# Design review: a minibinder against Fusarium PhiA

The target is the cell wall protein PhiA from Fusarium.

Target sequence: MHFTTFLTTVVAAGMASATTYNAAAVSSNKNINNSALQASKSGFALKLKSQGAVCDRGLTENKATFSLNKDGELYLYTFQNSQVAYVDRSGMGQGKLGYATIADKGLVIPKNGETKGWKVAANGDLTFAGKGLIACPYDGSYTLWVDAGVKNPGGNSNCQAVTIRAKKNDKAITCQYSV

Starting binder: DVFDLFDEVELTDEEKEQVEQIKEIYKKMSPEKQRSAEHIVRYFFAVGQIDTKRMLRQFQRLLN

Predicted structure:
């Protein structure tokens, strides 16, 4: 999916052309493959027992829902505060991937945090600045990072590259994701 | 200008009035808060649900 001429069409089909997504991992590792993308505690993950989101109509959703704008910024599909993804590809960030919740203190992200660069390819693959994601084991689940050239980012161990493949969700439910 | 996004959408008279209130609040913000407020606008356009009442409430909260 490309955001160039499409963004001028967003106006003409503003409500109808907006796309919300879920995503799942594609991996040769069977523990990871088909795991839903989740958002919890200001980070992105796979295989959490519960992401802990508070959703519209009291529903429980154990997968993250998101949209991209024309500038390649990723927004979680929320009903309260806006929540925007960021990536820190600096030497200290090593591809850290999280989301910021915009409330009374405004947007708070790391000094070198970037919000622009997300793309959903024609086959659904989600990338940031042309890079894929990395899954790092953490207490029975996986934390997700963007590939910034660090094999085991954040001092993690046994990390592996993973494809995160988006799929349109026309029945999306708004949630507020935990901080 | 993030508010140019509204030029591309049909709005009711009530929504137009709310957008004008949103712009007025924006002008009162510091530059740092203005950048944050722009992300609020971009959120609503990214999800395709232009809810000017919710946007106004988020702007009012951010100004405080």
């Amino acid at each position: 999916m490309h955001f160039t001429t499409f963004l001028t069409t967003v106006v003409a089909a503003g409500m109808a052309s907006a796309t919300t997504y879920n995503a799942a991992a594609v991996s040769s590792n069977k523990n990871i493959n088909n795991s839903a993308l989740q958002a919890s505690k200001s980070g992105f993950a796979l295989k959490l027992k519960s992401q802990g989101a508070v959703c519209d109509r009291g529903l429980t959703e154990n997968k993250a829902t998101f949209s991209l704008n024309k500038d390649g910024e990723l927004y979680l599909y929320t009903f309260q505060n806006s929540q925007v993804a960021y990536v820190d590809r600096s030497g200290m960030g090593q591809g850290k991937l999280g989301y910021a919740t915009i409330a009374d203190k405004g947007l708070v992200i790391p000094k070198n945090g970037e919000t622009k660069g997300w793309k959903v390819a024609a086959n659904g693959d989600l990338t940031f600045a042309g890079k894929g994601l990395i899954a790092c084991p953490y207490d029975g689940s996986y934390t997700l990072w963007v590939d910034a050239g660090v094999k085991n980012p954040g001092g993690n161990s046994n990390c592996q590259a993973v494809t995160i493949r988006a799929k349109k969700n026309d029945k999306a439910i708004t949630c507020q994701y935990s901080v | 200008d993030v508010f140019d996004l509204f030029d591309e959408v049909e709005l009711t008279d009530e929504e137009k009035e709310q957008v004008e209130q949103i712009k007025e609040i924006y002008k009162k913000m510091s530059p740092e808060k203005q950048r944050s407020a722009e992300h609020i606008v971009r959120y609503f356009f990214a999800v395709g649900q232009i809810d000017t009442k919710r946007m106004l409430r988020q702007f009012q909260r951010l100004l405080n």

Every structure and every effect on binding here is computed, not measured.

## 1. I40H

In the starting binder, the first parent, Ile40 on helix 3 rests against the target's Ile102. Judged against this parent, the I40H variant's predicted hold is looser. It has no reliable bound pose, probably because polar histidine suits this aliphatic contact poorly.

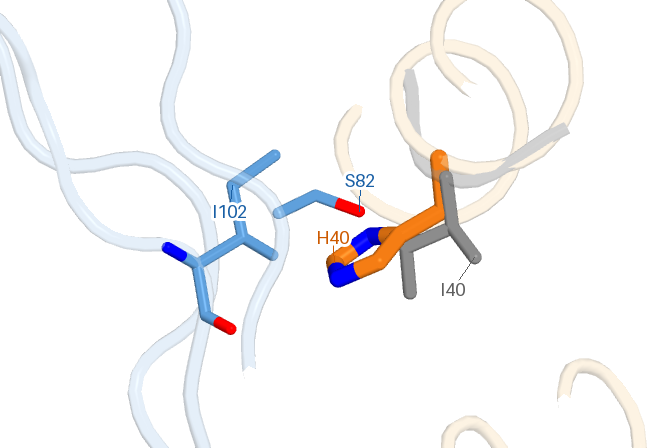
I40H laid onto the parent's pose, with the old side chain gray, the new one orange, and target residues Ser82 and Ile102 blue. These views use one predicted model apiece and draw its polar contacts as dashes; the text follows the consensus of the predictions, so the two can differ.

## 2. S36E

Ser36, on binder helix 3, touches the target's Gly106 and Leu107 and hydrogen-bonds to the Leu107 backbone. Bearing S36E, the binder is expected to bind less strongly. Its placement becomes uncertain, and a long, charged side chain may not fit so near this loop.

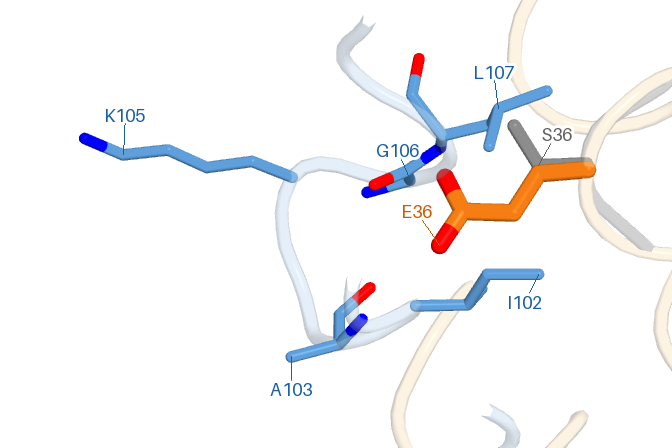
S36E laid onto the parent's pose, near target Gly106 and Leu107.

## 3. R54W

Arg54, on binder helix 4, lies against the target's Phe79 and hydrogen-bonds to its backbone. Once R54W is introduced, the design becomes a weaker predicted binder. No dependable complex emerges. Rigid tryptophan probably cannot reach the backbone as flexible arginine does.

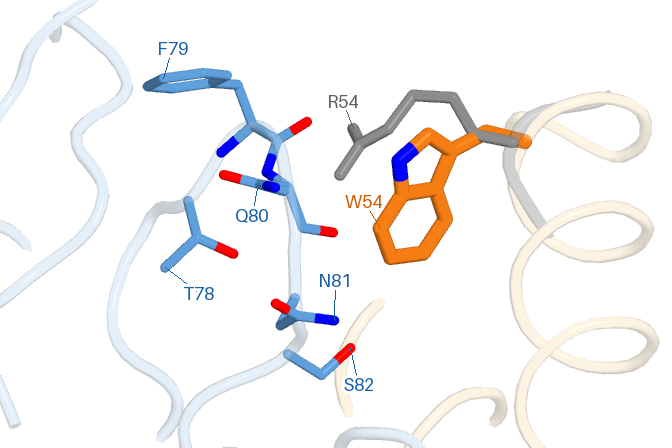
R54W laid onto the parent's pose, near target Phe79 and Gln80.

## 4. Q58K

Gln58, on binder helix 4, hydrogen-bonds to the target's Ser82 and the Gln80 backbone. My read on Q58K is a probable loss in predicted affinity. The pose is unresolved. An amide both donates and accepts hydrogen bonds, whereas lysine only donates, which may matter in this parent.

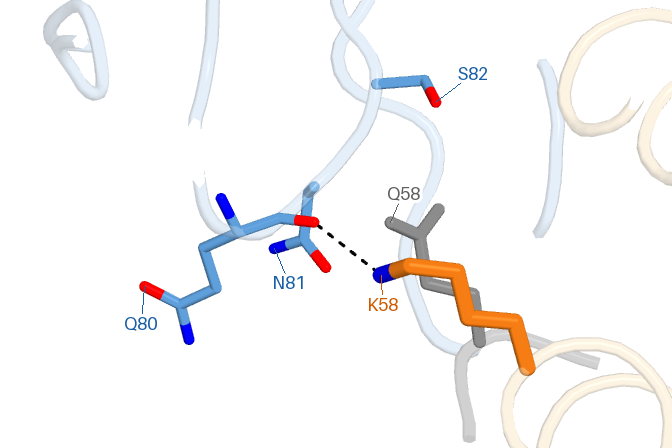
Q58K beside target Gln80, Asn81 and Ser82.

## 5. Q58R

Arginine replaces the same glutamine, the partner of target Gln80 and Ser82. With Q58R, the binder is modelled to bind less readily. Again it finds no clear placement, perhaps because arginine also cannot reproduce the amide's bonding.

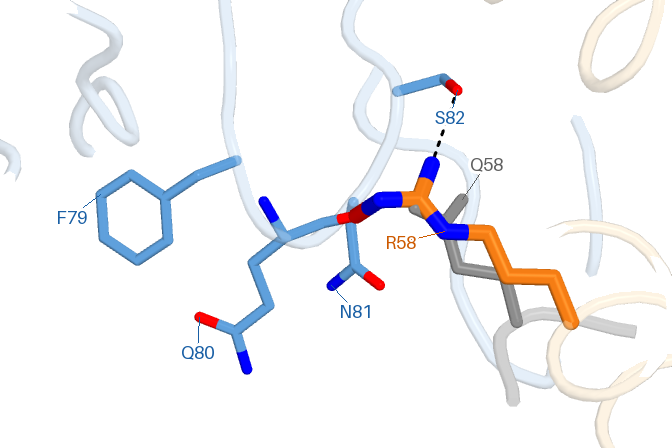
Q58R beside target Phe79, Gln80, Asn81 and Ser82.

## 6. S36A

This change removes the hydroxyl from binder Ser36, which meets target Gly106 and bonds to the Leu107 backbone. Against the parent, the S36A variant's predicted hold is far firmer, and it becomes the new parent.

Ala36 loses the hydrogen bond but still nestles against both residues. Binder Gln58 gains a bond to the target's Ser82 backbone and binder Leu62 reaches target Ile102, while binder His39 leaves Leu107. Alanine likely helps because it is small, favors a helix and buries no polar group.

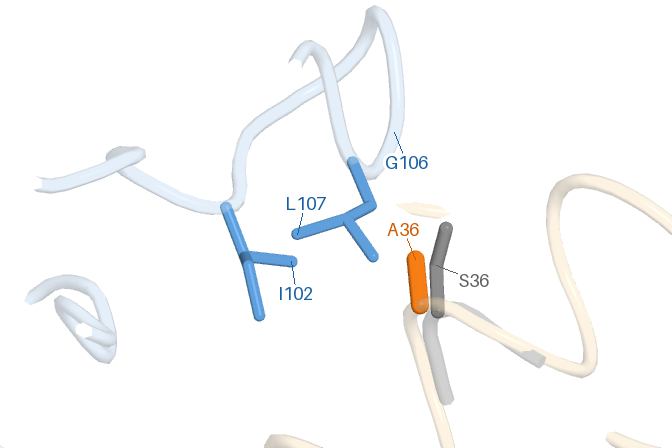
S36A with target Ile102, Gly106 and Leu107.

## 7. I40S

Serine replaces binder Ile40, the neighbor of target Ile102. Bearing I40S, the binder is predicted to bind far less strongly. It cannot be placed with confidence. Together with I40H, this suggests that the position needs nonpolar bulk.

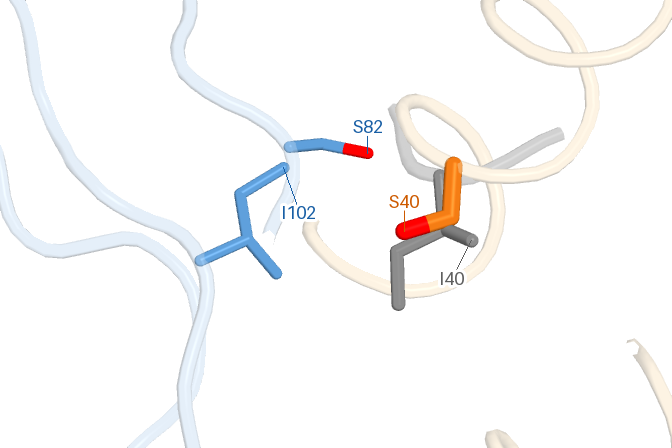
I40S with target Ser82 and Ile102.

## 8. R42K/V47T/R61K

On binder helix 3, Arg42 forms a salt bridge with target Glu73 and leans on Tyr75, while Val47 touches target Tyr77. Arg61, on helix 4, only grazes target Gln80, Asn81 and Asp104. Once R42K/V47T/R61K is introduced, the design becomes a tighter predicted binder, and all three changes carry forward.

Lys42 and Thr47 preserve the old contacts, although Lys42 sits near the target's like-charged Lys116. Lys61 just brushes Asp104. Binder Arg35 now meets target Leu107, and binder Tyr43 and Gln49 gain hydrogen bonds to target Thr78. Gln49 gives up its bond to Tyr77, and the contacts gained with S36A disappear. The gain may reflect this resettling, but no single change can take the credit.

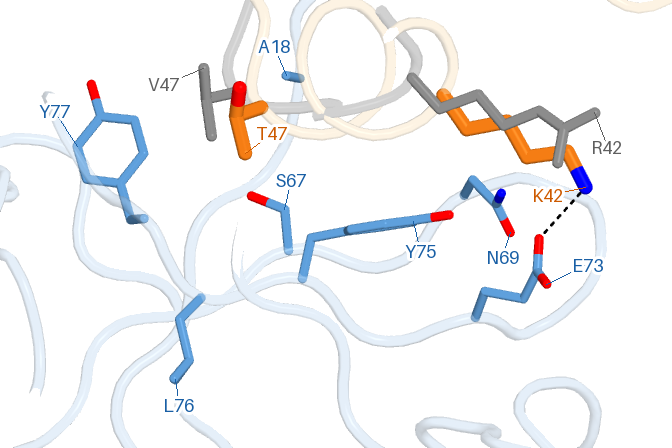
R42K and V47T with target Asn69, Glu73, Tyr75 and Tyr77.

## 9. K42M/Y43I/I50L

Binder Lys42 pairs with target Glu73, binder Tyr43 contacts target Tyr75, Thr78 and Ser82, and Ile50, in a binder loop, touches target Met15. I read K42M/Y43I/I50L as a large predicted loss in affinity. No trustworthy pose results. Methionine cannot form the salt bridge, a plausible cause that is not separable from the other changes.

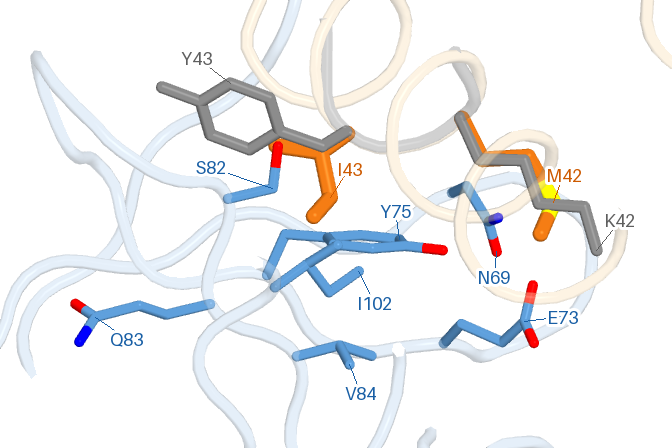
Y43I and K42M laid onto the parent's pose, near target Glu73, Tyr75 and Ser82.

## 10. H39F/Q49Y/R54Y

His39, on binder helix 3, hydrogen-bonds to target Tyr75 and touches Ile102 and Thr115. The binder's loop residue Gln49 rests on target Tyr77 and bonds to the Thr78 backbone, while binder Arg54 bonds to the Phe79 and Gln80 backbone. With H39F/Q49Y/R54Y, the binder is expected to bind far less readily. Its position is undetermined, possibly because the aromatic replacements disrupt several hydrogen bonds at once.

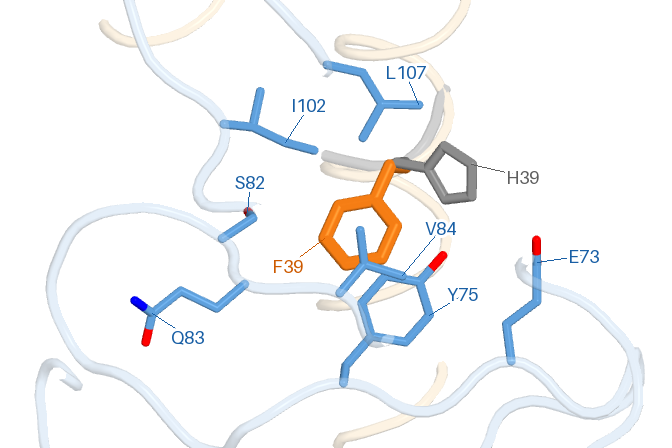
H39F laid onto the parent's pose, near target Tyr75, Val84 and Ile102.

## 11. Q58K

In the present parent, binder Gln58 still bonds to target Ser82 and the Gln80 backbone. Judged against it, the Q58K variant's modelled hold is neither firmer nor looser, so the parent stays.

Lys58 keeps only the Gln80 bond. Binder Arg54 loses its own bond to Gln80, and binder His39 replaces Arg35 against target Leu107. Compared with design 4, a better-seated parent seems able to absorb this change.

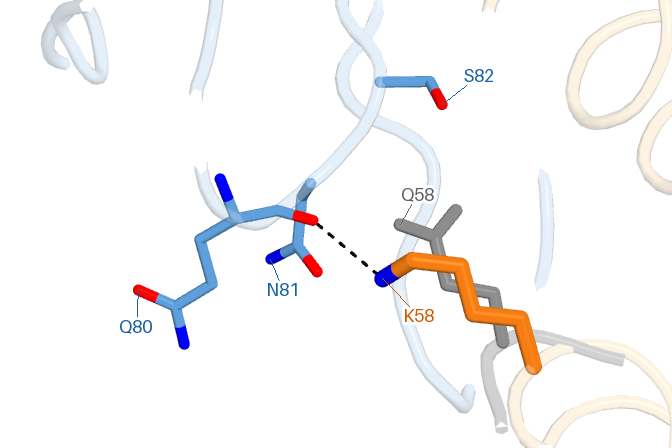
Q58K with target Gln80, Asn81 and Ser82.

## 12. R54V

Binder Arg54 lies along target Phe79 and bonds to the backbone there and at Gln80. Bearing R54V, the binder is computed to bind less strongly. Val54 makes no lasting target contact, presumably because it is too short and its side chain cannot hydrogen-bond.

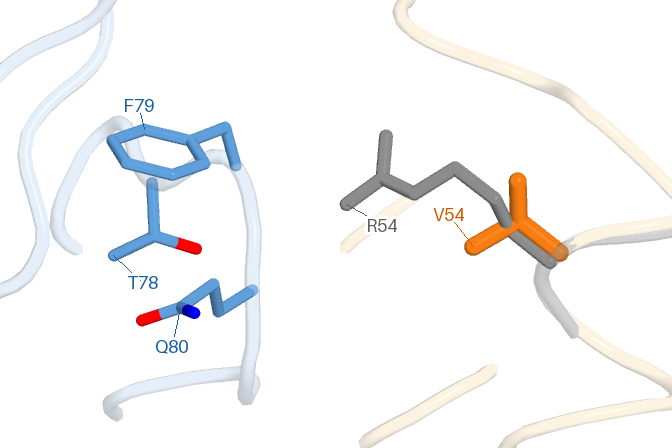
R54V with target Thr78, Phe79 and Gln80.

## 13. E10R/R35P/F45L

Glu10, in a binder loop, skims target Ala13. On binder helix 3, Arg35 and Phe45 touch target Leu107 and Met15, respectively. Once E10R/R35P/F45L is introduced, the design becomes a far weaker predicted binder. It has no settled pose. Proline distorting helix 3 is a likely cause, though it is not tested alone.

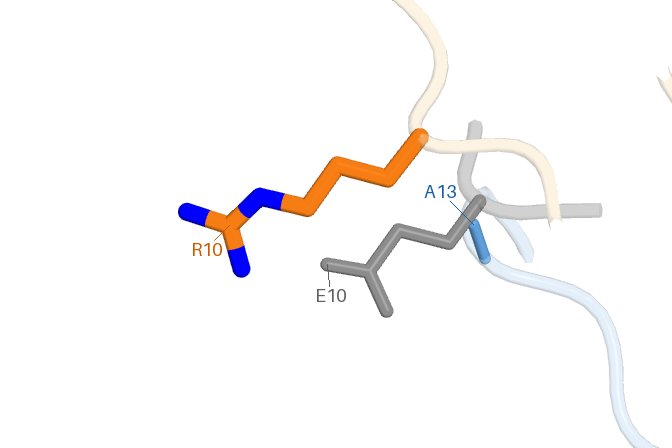
E10R with target Ala13.

## 14. Y43F/F45Q/A46L

On binder helix 3, Tyr43 hydrogen-bonds to target Thr78, Phe45 meets target Met15, and Ala46 sits against target Asn69 and Tyr75. My read on Y43F/F45Q/A46L is a large loss in computed affinity.

Phe43 keeps its packing without the hydrogen bonds, and Gln45 scarcely reaches Met15. Leu46 adds contacts with target Ala18, Ser67 and Leu68, but the pose shifts and binder Gln49 loses target Tyr77 and Thr78. The larger leucine may wedge the helix out of place, though all three changes could contribute.

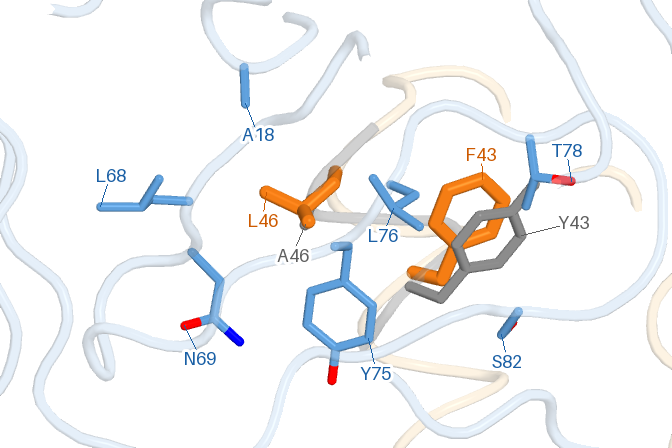
A46L and Y43F with target Ala18, Asn69, Tyr75 and Thr78.

## 15. H39Y/Q49E/I50L

Binder His39 bonds to target Tyr75, binder Gln49 bonds to the target's Thr78 backbone, and binder Ile50 touches target Met15. With H39Y/Q49E/I50L, the binder is predicted to bind far less readily.

Tyr39 reaches target Val84 and Ile109 and hydrogen-bonds to Thr115 instead of Tyr75. Glu49 bonds to target Tyr77 instead of Thr78, Leu50 has no stable contact, and binder Tyr43 loses a bond to Thr78. The extra packing apparently fails to offset the displaced bonds, but the responsible change is unclear.

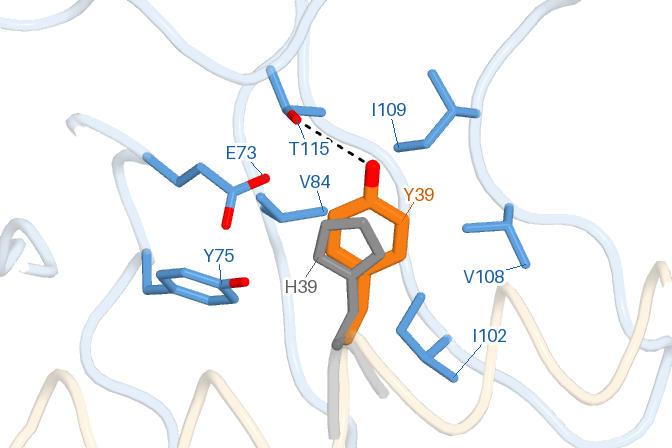
H39Y with target Tyr75, Val84, Ile102, Ile109 and Thr115.

## 16. D51E

Asp51, in the binder loop after helix 3, has no persistent target contact. Against the parent, the D51E variant's predicted hold is about the same, and the change is not kept. Glu51 also lacks a steady partner, so lengthening the acid probably matters little.

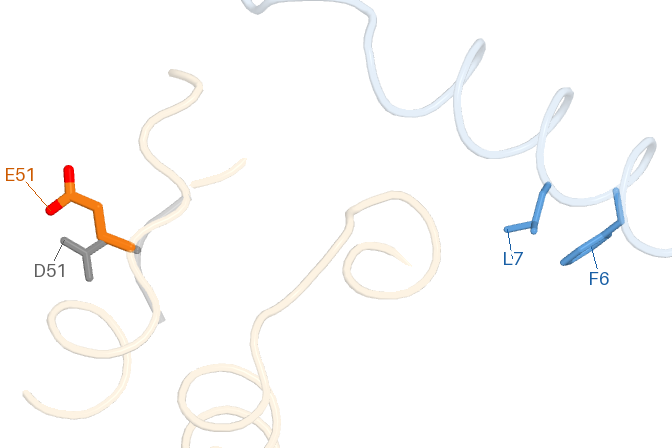
D51E with target Phe6 and Leu7.

## 17. Y43G

Binder Tyr43 lies against target Tyr75, Thr78 and Ser82, hydrogen-bonding to the side chain and backbone of Thr78. Bearing Y43G, the binder is predicted to bind more strongly, and the change is kept.

Gly43 only grazes Tyr75, while binder His39 regains target Leu107. These contacts do not explain the gain, although removing the ring might let the helix sit more comfortably.

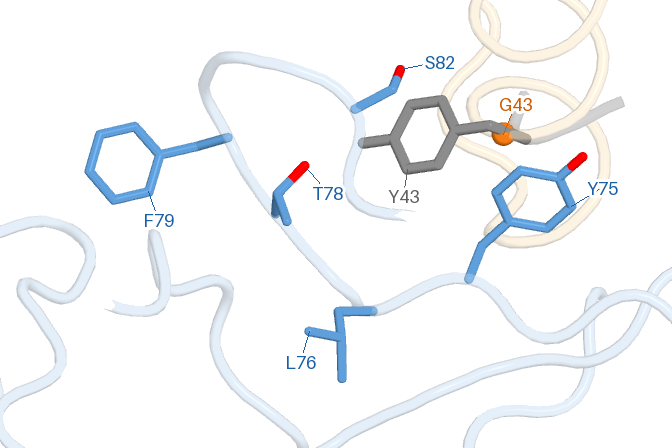
Y43G with target Tyr75, Thr78 and Ser82.

## The best design and what PhiA wants

Design 17 ranks best, carrying S36A/R42K/Y43G/V47T/R61K. Its predicted binding is far better than the start's, and its interface is confidently modelled.

Final binder: DVFDLFDEVELTDEEKEQVEQIKEIYKKMSPEKQRAAEHIVKGFFATGQIDTKRMLRQFQKLLN

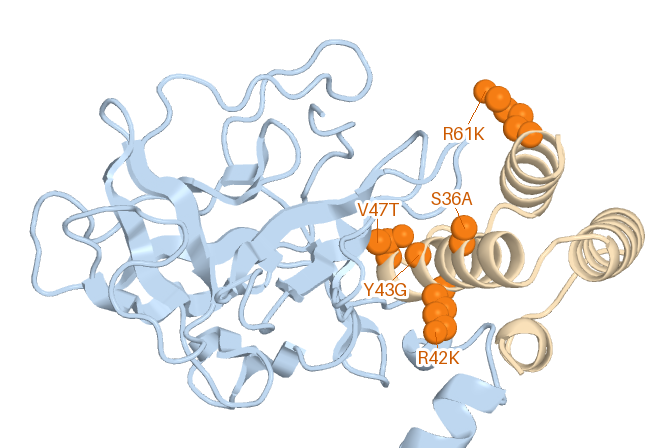
The final complex, with the target pale blue, the binder pale orange and side chains that differ from the start as orange spheres.

The predictions favor a helix 3 that presents small, nonpolar Ala36 to the target's Gly106 and Leu107, and hydrophobic Ile40 to its Ile102. At binder position 43, glycine is preferred to tyrosine despite touching less. On helix 4, they favor a long hydrogen-bond donor, Arg54, at the target's Phe79 backbone. Binder Gln58 is the safer partner for the target's Gln80 backbone, with lysine tolerated only in the improved parent.

Other preferences rest on modelled contacts and grouped changes, so they are less certain. Binder His39 hydrogen-bonds to target Tyr75, positive Lys42 pairs with target Glu73, compact Ala46 fits against target Asn69 and Tyr75, and Thr47 and Gln49 cover target Tyr77. A salt bridge from binder Glu8 to target Lys70 remains untested.

The predictions argue against glutamate at binder position 36, polar residues at 40, and tryptophan or valine at 54. More tentatively, they disfavor proline in helix 3, larger rings at 39, loss of charge at 42 and added bulk at 46.